Changes to a minibinder against a Crp/Fnr family regulator

The binder covers a largely nonpolar surface, edged with charged residues, on a putative Crp/Fnr family transcriptional regulator from Alphaproteobacteria. This surface takes in the target's N-terminal strand, several helical segments and its C-terminal tail.

Target sequence: MILTGWAARYKSLADGRRQIVNFVLPGDTCDAQIYLLERLDHSIAALTSISYAELDRDRFESLLAADRRLAEALWCETLSNAAIQREWTLNLGRRDAFERVAHLLCEVMARLRVVGLIDGNSCAFPITQMDLADATGLSVVHVNRTLQELRSAGLIVLRDRTLTIRDPEALMDAALFDPDYLHYVSTD

Starting sequence of the 64-residue minibinder: MYVERKDGVVTVYLDDDDPDRRVRLENDNPFLMPPLYLPSLGVVVVLVYDPDEKDFDVYTFDVN

Modelled complex:
């Protein structure tokens, strides 16, 4: 489990082009799936200095055996990660650059909100424009321009590794963002 | 769903539109996993990592 800082799940093409396929944020697990599978099918790298909690295999098995609700919690994390992957596929396939970057900012804010790591409309955003480019499948130049457009529209402030969403509803509308895919909301 | 922390109390709001739908726990450690709401079981589970014990504190709430 990541305690502080950000990591990324990524794959690289043979020519070295990197695609980030998900962030690993504080509160997320890095490699719980190797418990059942022999190896990961992708790479994990720190995007910042990180601290993390390690849990050995025997302790993990013991926790799962002691409480079925914990096993269901970890299963829901896996399902949430799968839902995020589907939404990132939608981003790459159908959202334009403005929508794609806006959507990723909304998603990060929502993911940090459920672990209590926001202050009003602000959160840590310690990644580079290159990292954001590799997450959105855009060039660094295109990401830089898109961030300027979001600022000029009065939607965000991004300064000193801190993201502030000035108008959350307007940014969500601009991104075509619906948080339902994250499964953080009761749907009674 | 969202989490607020104040004065060693962690509050999990289960519904953005109804702040009375919530659960609360006392824990000073800031290291949460995303809370799990299991509507079919009527349960909320919250895990908080304790770096001093190198283990998780598990909180389970029965909710309607």
């Amino acid at each position: 489990m990541i305690l502080t800082g950000w990591a990324a799940r990524y794959k690289s093409l043979a020519d070295g082009r990197r695609q980030i396929v998900n962030f690993v944020l504080p509160g997320d697990t890095c490699d719980a799936q190797i418990y059942l599978l022999e190896r990961l099918d992708h790479s994990i790298a720190a995007l910042t200095s990180i601290s993390y909690a390690e849990l050995d295999r025997d302790r993990f098995e013991s926790l799962l055996a002691a409480d079925r609700r914990l096993a269901e919690a970890l299963w829901c994390e896996t399902l949430s990660n799968a839902a995020i992957q589907r939404e990132w596929t939608l981003n790459l396939g159908r959202r334009d650059a403005f929508e794609r970057v806006a959507h990723l900012l909304c998603e990060v804010m929502a993911r940090l909100r459920v672990v209590g790591l926001i202050d009003g409309n602000s959160c840590a955003f310690p990644i580079t424009q290159m990292d954001l480019a590799d997450a959105t499948g855009l060039s660094v130049v295109h990401v830089n321009r898109t961030l300027q457009e979001l600022r000029s529209a009065g939607l965000i402030v991004l300064r000193d590794r801190t993201l502030t969403i000035r108008d959350p509803e307007a940014l969500m509308d601009a991104a075509l963002f619906d948080p339902d895919y994250l499964h953080y909301v009761s749907t009674d | 769903m969202y989490v607020e922390r104040k004065d060693g109390v962690v509050t999990v709001y289960l519904d953005d539109d109804d702040p009375d739908r919530r659960v609360r726990l006392e824990n000073d450690n800031p290291f949460l996993m995303p809370p799990l709401y299991l509507p079919s079981l009527g349960v909320v589970v919250v895990l908080v990592y304790d770096p001093d014990e190198k283990d998780f504190d598990v909180y389970t709430f029965d909710v309607n």

All structures and binding effects described here are computed predictions, not laboratory measurements. Each candidate makes a change to the best binder so far, called the incumbent, and is compared with it.

1. The Tyr2→Phe change is predicted to be neutral for binding. Either ring, in the binder's first strand, rests against target Arg113, which suggests that the tyrosine hydroxyl adds little. Binder Leu14 gains a backbone hydrogen bond to target Ser186 without evident benefit, and the starting design remains the incumbent.

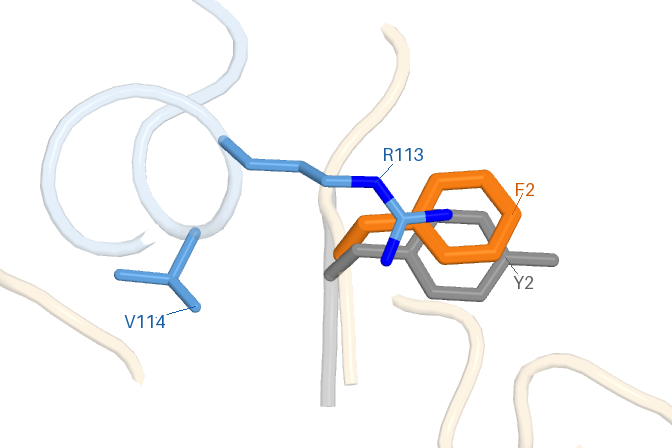
Tyr2→Phe is shown beside target Arg113 and Val114, with the old side chain gray, the new one orange and the target's residues blue. The close-ups each come from a single predicted structure, whose polar contacts are dashed; the text counts only contacts that most of the models share.

2. Binding is modelled for Leu14→Arg, which weakens it. This loop leucine only grazes target Ser186, yet with arginine the binder cannot be placed reliably on the target. So marginal a contact does not explain the loss. Leu14 stays.

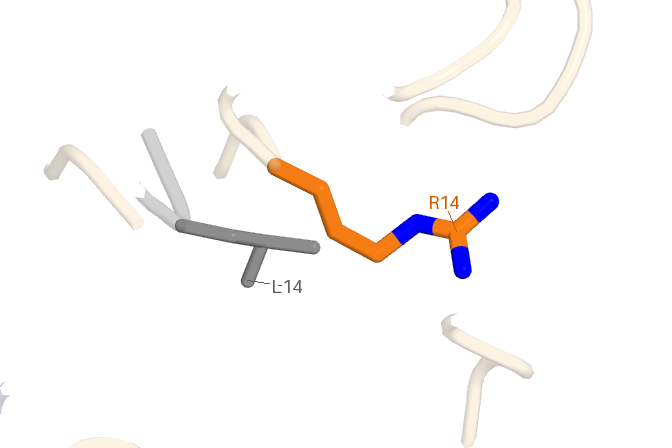
Leu14→Arg is shown with the variant laid onto the incumbent's pose and no target residue near enough to draw.

3. The Arg21→His variant brings no predicted gain or loss. The loop arginine brushes target Ser186, while the shorter histidine makes no lasting contact with the target. There appears to be little interaction here to lose, and the incumbent stands.

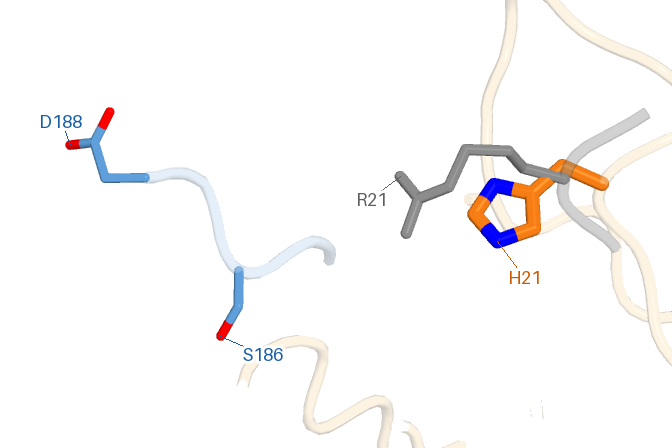
Arg21→His is shown with target Ser186 and Asp188.

4. The Pro35→Val change is predicted to hurt binding. The loop proline sits against target Val114, which valine scarcely reaches, and binder Met1 loses its backbone hydrogen bond with target Tyr184. Both side chains are small and nonpolar, so the proline ring may matter for the way it shapes the loop. Pro35 is retained.

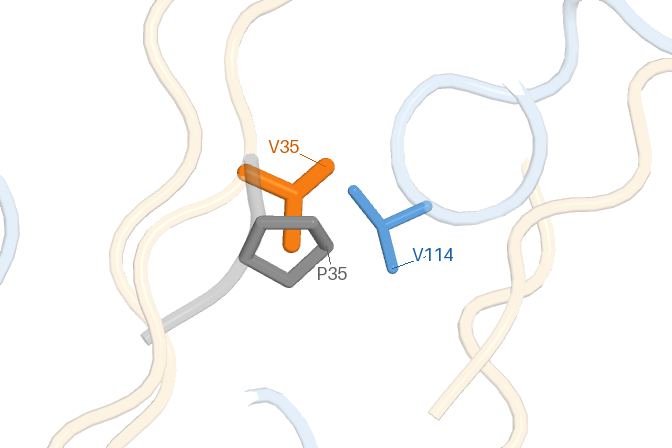
Pro35→Val is shown with target Val114.

5. Binding is evaluated for Val3→Tyr, which lowers the predicted affinity. In the first strand, valine forms a backbone hydrogen bond with target Arg113 and nestles against target Val114, Val115 and Gly116. Tyrosine moves that bond to Val114 and keeps only the packing with Val115, while binder Met1 no longer rests on target Tyr184. The larger ring seems to push the strand out of position, and the change is discarded.

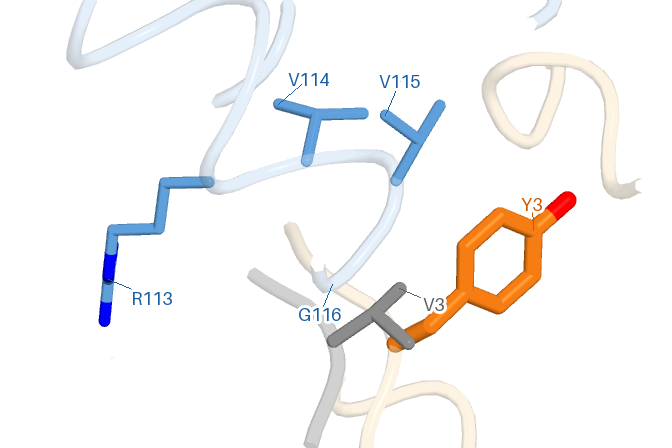
Val3→Tyr is shown with target Arg113, Val114, Val115 and Gly116.

6. The Val3→Phe variant is dropped, as it is expected to bind worse. Valine's close fit along target Arg113 to Gly116 gives way to a complex with no dependable arrangement. Since tyrosine also does poorly, aromatic bulk is a likelier cause than the hydroxyl.

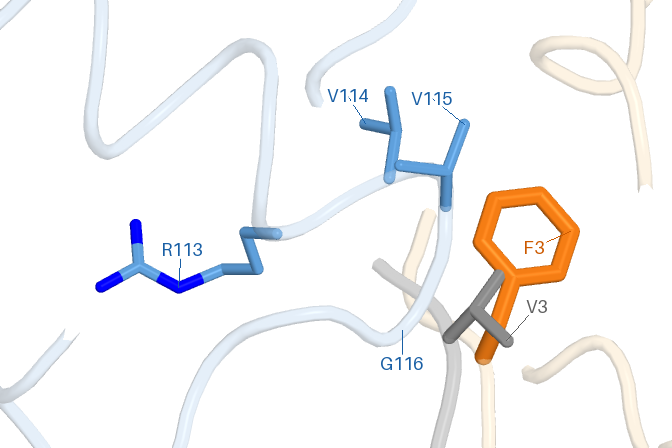
Val3→Phe is shown with target Arg113 through Gly116.

7. The Phe56→Pro change hurts predicted binding. Phenylalanine, in the sixth strand, lies against target Met1 and Leu55, whereas the proline variant has no well-defined placement. Proline removes both the aromatic ring and a backbone amide hydrogen, and it often distorts strands. This candidate alone cannot separate those effects, and Phe56 stays.

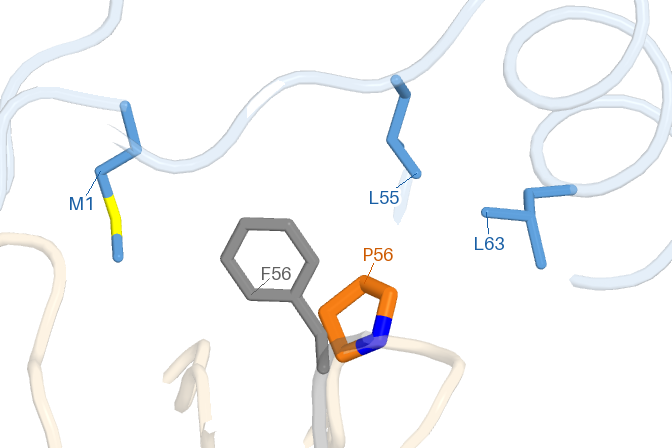
Phe56→Pro is shown with target Met1, Leu55 and Leu63.

8. Binding is modelled for Thr60→Ile, which improves it. Both residues lean on target Arg69 from the sixth strand, and nearby binder Val58 now meets target Leu70. Isoleucine keeps the β-branching that suits a strand and replaces a hydroxyl with hydrocarbon, plausibly a better match for the aliphatic stem of the arginine. The Ile60 design becomes the incumbent.

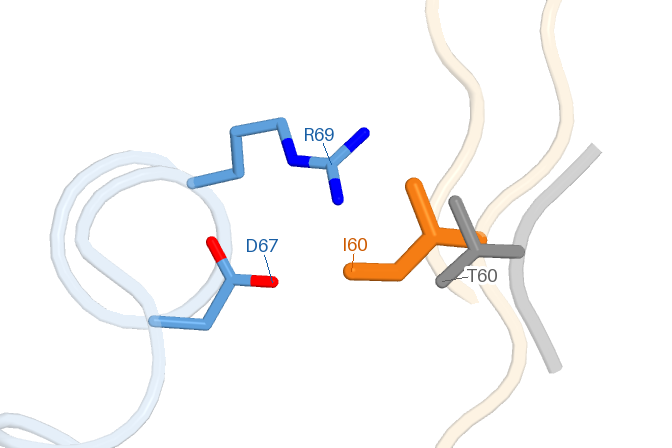
Thr60→Ile is shown with target Asp67 and Arg69.

9. The Phe31→Arg variant is dropped, with far worse predicted binding. The loop phenylalanine covers target Leu3, and with arginine no reliable binding mode emerges. A likely reason is the cost of bringing a charged, strongly hydrated group onto a nonpolar patch.

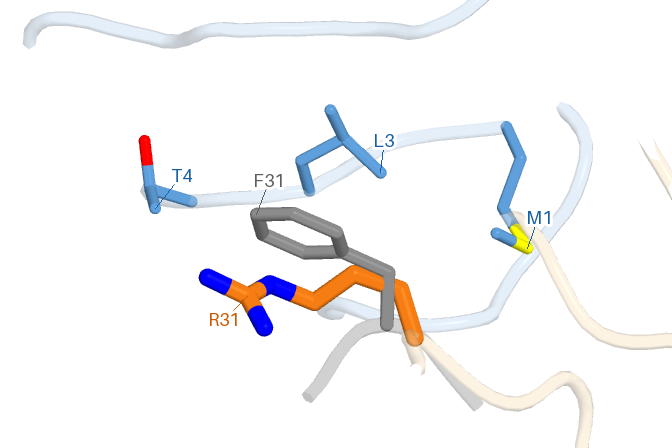
Phe31→Arg is shown with target Met1, Leu3 and Thr4.

10. The Leu36→Arg change is predicted to help binding. Leucine, in the fourth strand, touches Ala73 and Glu77 on a target helix. Arginine preserves those contacts and, on the same helix, adds packing with Cys76, a salt bridge with Glu77 and a hydrogen bond to Ser80. Its stem apparently stands in for leucine while its tip finds polar partners. Elsewhere, binder Arg5 gains hydrogen bonds to the backbone of target Val115 and Gly116, although binder Pro34, Leu38 and Asp55 give up some packing. Arg36 joins Ile60 in the incumbent.

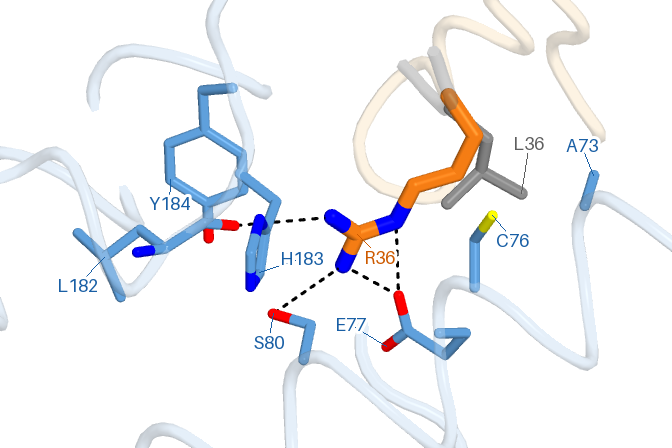
Leu36→Arg is shown with target residues including Ala73, Cys76, Glu77 and Ser80.

11. Binding is evaluated for Phe56→Glu, which is predicted neither to help nor to hurt. In the incumbent, the ring contacts target Met1, Ala53, Glu54 and Leu55. Glutamate instead lies against target Arg59, Phe60 and Leu63, keeping a backbone hydrogen bond to Arg59 and adding a salt bridge with it. Binder Pro30 and Leu32 pick up target Leu3 and Met1, respectively, as binder Phe31 shifts from target Leu3 to Val115. These exchanges seem to balance, so proline's earlier loss probably reflects its backbone or its lack of compensating contacts. The incumbent keeps Phe56.

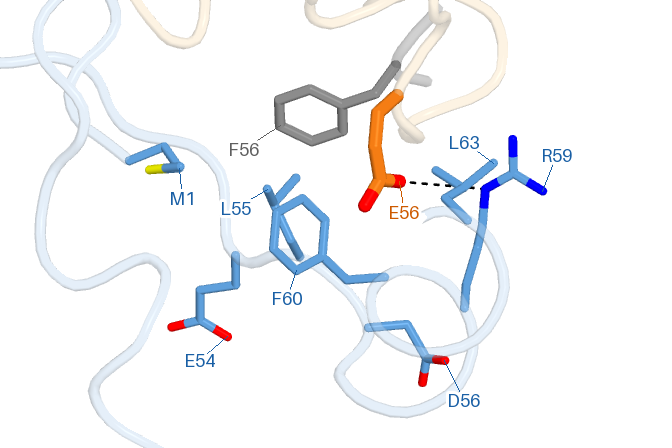
Phe56→Glu is shown with target residues including Met1, Leu55, Arg59, Phe60 and Leu63.

12. The Arg36→Phe variant is set aside, with weaker computed binding. The ring still touches target Ala73 and Glu77, but it cannot supply the salt bridge or the hydrogen bond to target Ser80. Binder Met33 and Val45 also lose packing, though binder Pro34 regains target Gly27. Arginine outperforms both leucine and phenylalanine, which points to the value of its polar tip.

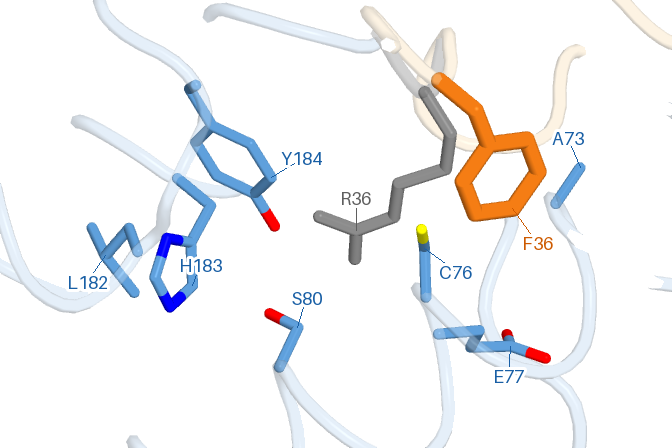
Arg36→Phe is shown with target residues including Ala73, Glu77, Ser80 and Tyr184.

13. The Leu14→Met change is neutral for predicted binding. Leucine's backbone hydrogen bond to target Ser186 dwindles to a glancing contact, and binder Asp16 loses its salt bridge with target Arg113, at no clear cost. This loop position seems to accept another nonpolar side chain more readily than arginine. The change is not carried forward.

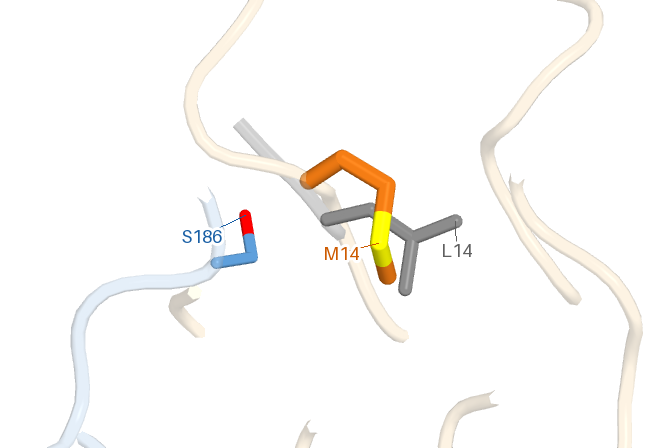
Leu14→Met is shown with target Ser186.

14. Binding is modelled for Pro35→Phe, which weakens it greatly. The new ring leaves proline's partner, target Val114, for target Ala73, Leu74 and Glu77. Binder Met33 loses its hold on the last two, and binder Pro34 also parts from Val114. New packing by binder Leu38 and Asp55 does not compensate. As with valine, removing proline probably disturbs the loop, and the added bulk may compound the damage. Pro35 stays.

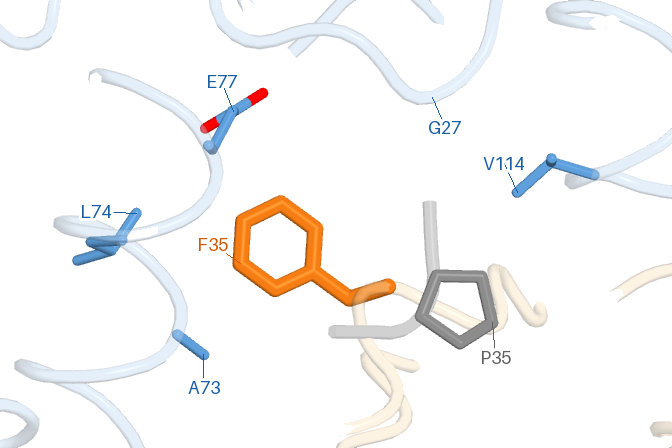
Pro35→Phe is shown with target Gly27, Ala73, Leu74, Glu77 and Val114.

15. The Pro39→Lys variant is kept, as it is predicted to bind better. This loop proline has no persistent target contact, whereas lysine lies along target Val185 and makes a backbone hydrogen bond to target Ser186. Binder Tyr37 takes over from binder Met1 in backbone pairing with target Tyr184. Binder Met1 and Pro34 gain packing, while Met33 and Val45 lose some. No salt bridge to the lysine appears, so the benefit may come from a backbone freed to pair with the target's tail. The incumbent now carries Arg36, Lys39 and Ile60.

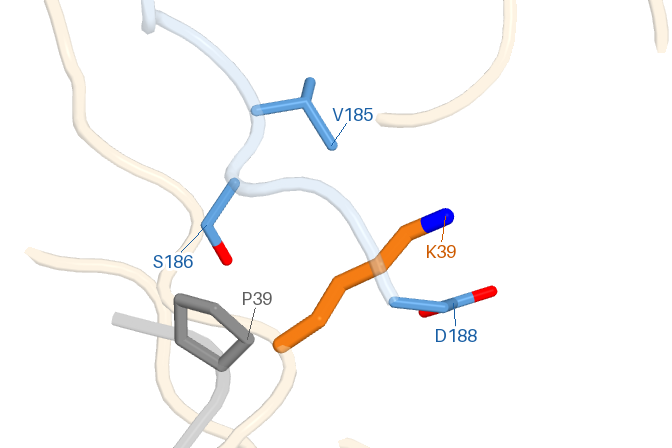
Pro39→Lys is shown with target Val185, Ser186 and Asp188.

16. The Phe31→Met change is expected to hurt binding. Methionine keeps the contact with target Leu3 and also reaches target Met1, Pro26, Gly27 and Leu117, while binder Arg5 and Leu14 gain contacts. However, binder Met1 comes away from target Tyr184 and Val185, binder Tyr2 leaves target Arg113, and binder Asp15 approaches the like charge of target Asp188. These wider shifts may outweigh the gains. Phe31 is retained.

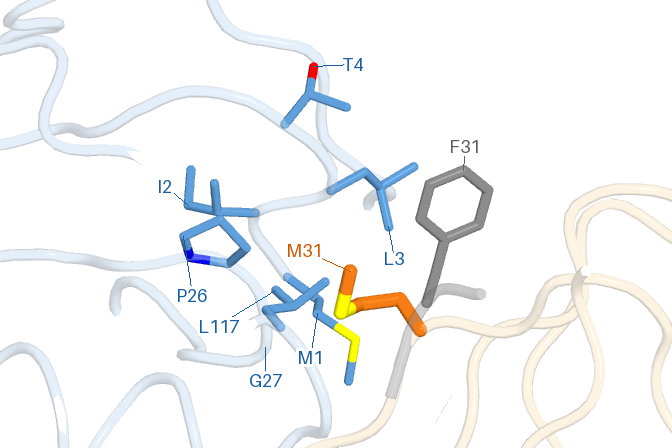
Phe31→Met is shown with target residues including Met1, Leu3, Pro26, Gly27 and Leu117.

17. Binding is evaluated for Thr11→Ile, which leaves the prediction about the same. Neither residue engages the target steadily from the second strand, and the incumbent stands. The same substitution helps at binder position 60, presumably because that side chain faces the target.

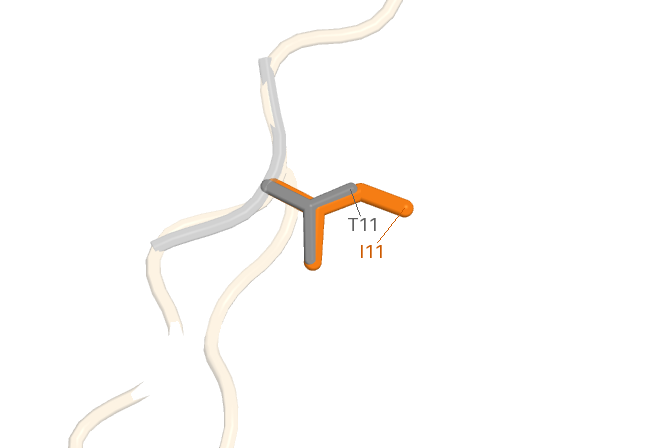
Thr11→Ile is shown with no target residue close enough to draw.

The best design overall combines Leu36→Arg + Pro39→Lys + Thr60→Ile. It is predicted to bind far better than the starting design, and its interface is modelled with confidence.

Final sequence: MYVERKDGVVTVYLDDDDPDRRVRLENDNPFLMPPRYLKSLGVVVVLVYDPDEKDFDVYIFDVN

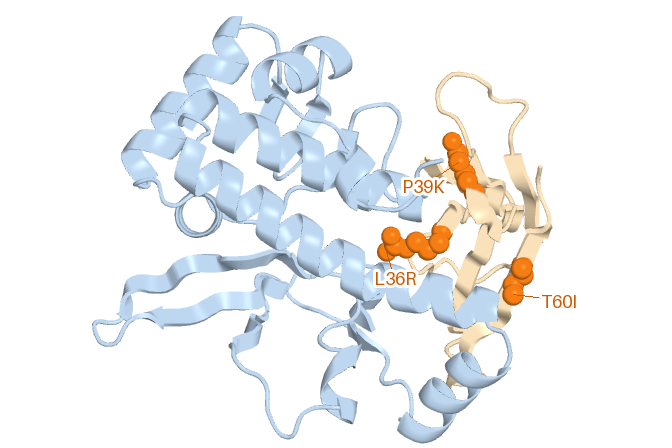
The whole final complex is shown with the target pale blue, the binder pale orange and the side chains from Leu36→Arg + Pro39→Lys + Thr60→Ile as orange spheres.

Against this target, the predictions favor close nonpolar packing supported by backbone hydrogen bonds. Around target Val114 and Val115, they favor a compact side chain at binder position 3 and proline at 35, with binder Pro34 sharing the patch. Over target Leu3, binder Phe31 is preferred to methionine and strongly preferred to arginine. Beside target Arg69, binder position 60 does better with nonpolar, branched isoleucine than with threonine.

Polar groups are favored where they have partners. Binder position 36 suits a long side chain that donates hydrogen bonds: in the final complex, Arg36 bonds to target Ser80 and the backbone of target Leu182 and His183, although its earlier salt bridge is absent. Binder Tyr37 and Lys39 hold the target's tail through backbone hydrogen bonds. Binder position 56 accepts either phenylalanine against target Met1 and Leu55 or glutamate paired with target Arg59.

In the binder, the predictions disfavor aromatic rings at positions 3, 35 and 36, valine at 35, arginine at 14 and 31, and proline at 39 and 56. The changes tried at 11 and 21, which have little or no contact with the target, offer no predicted advantage.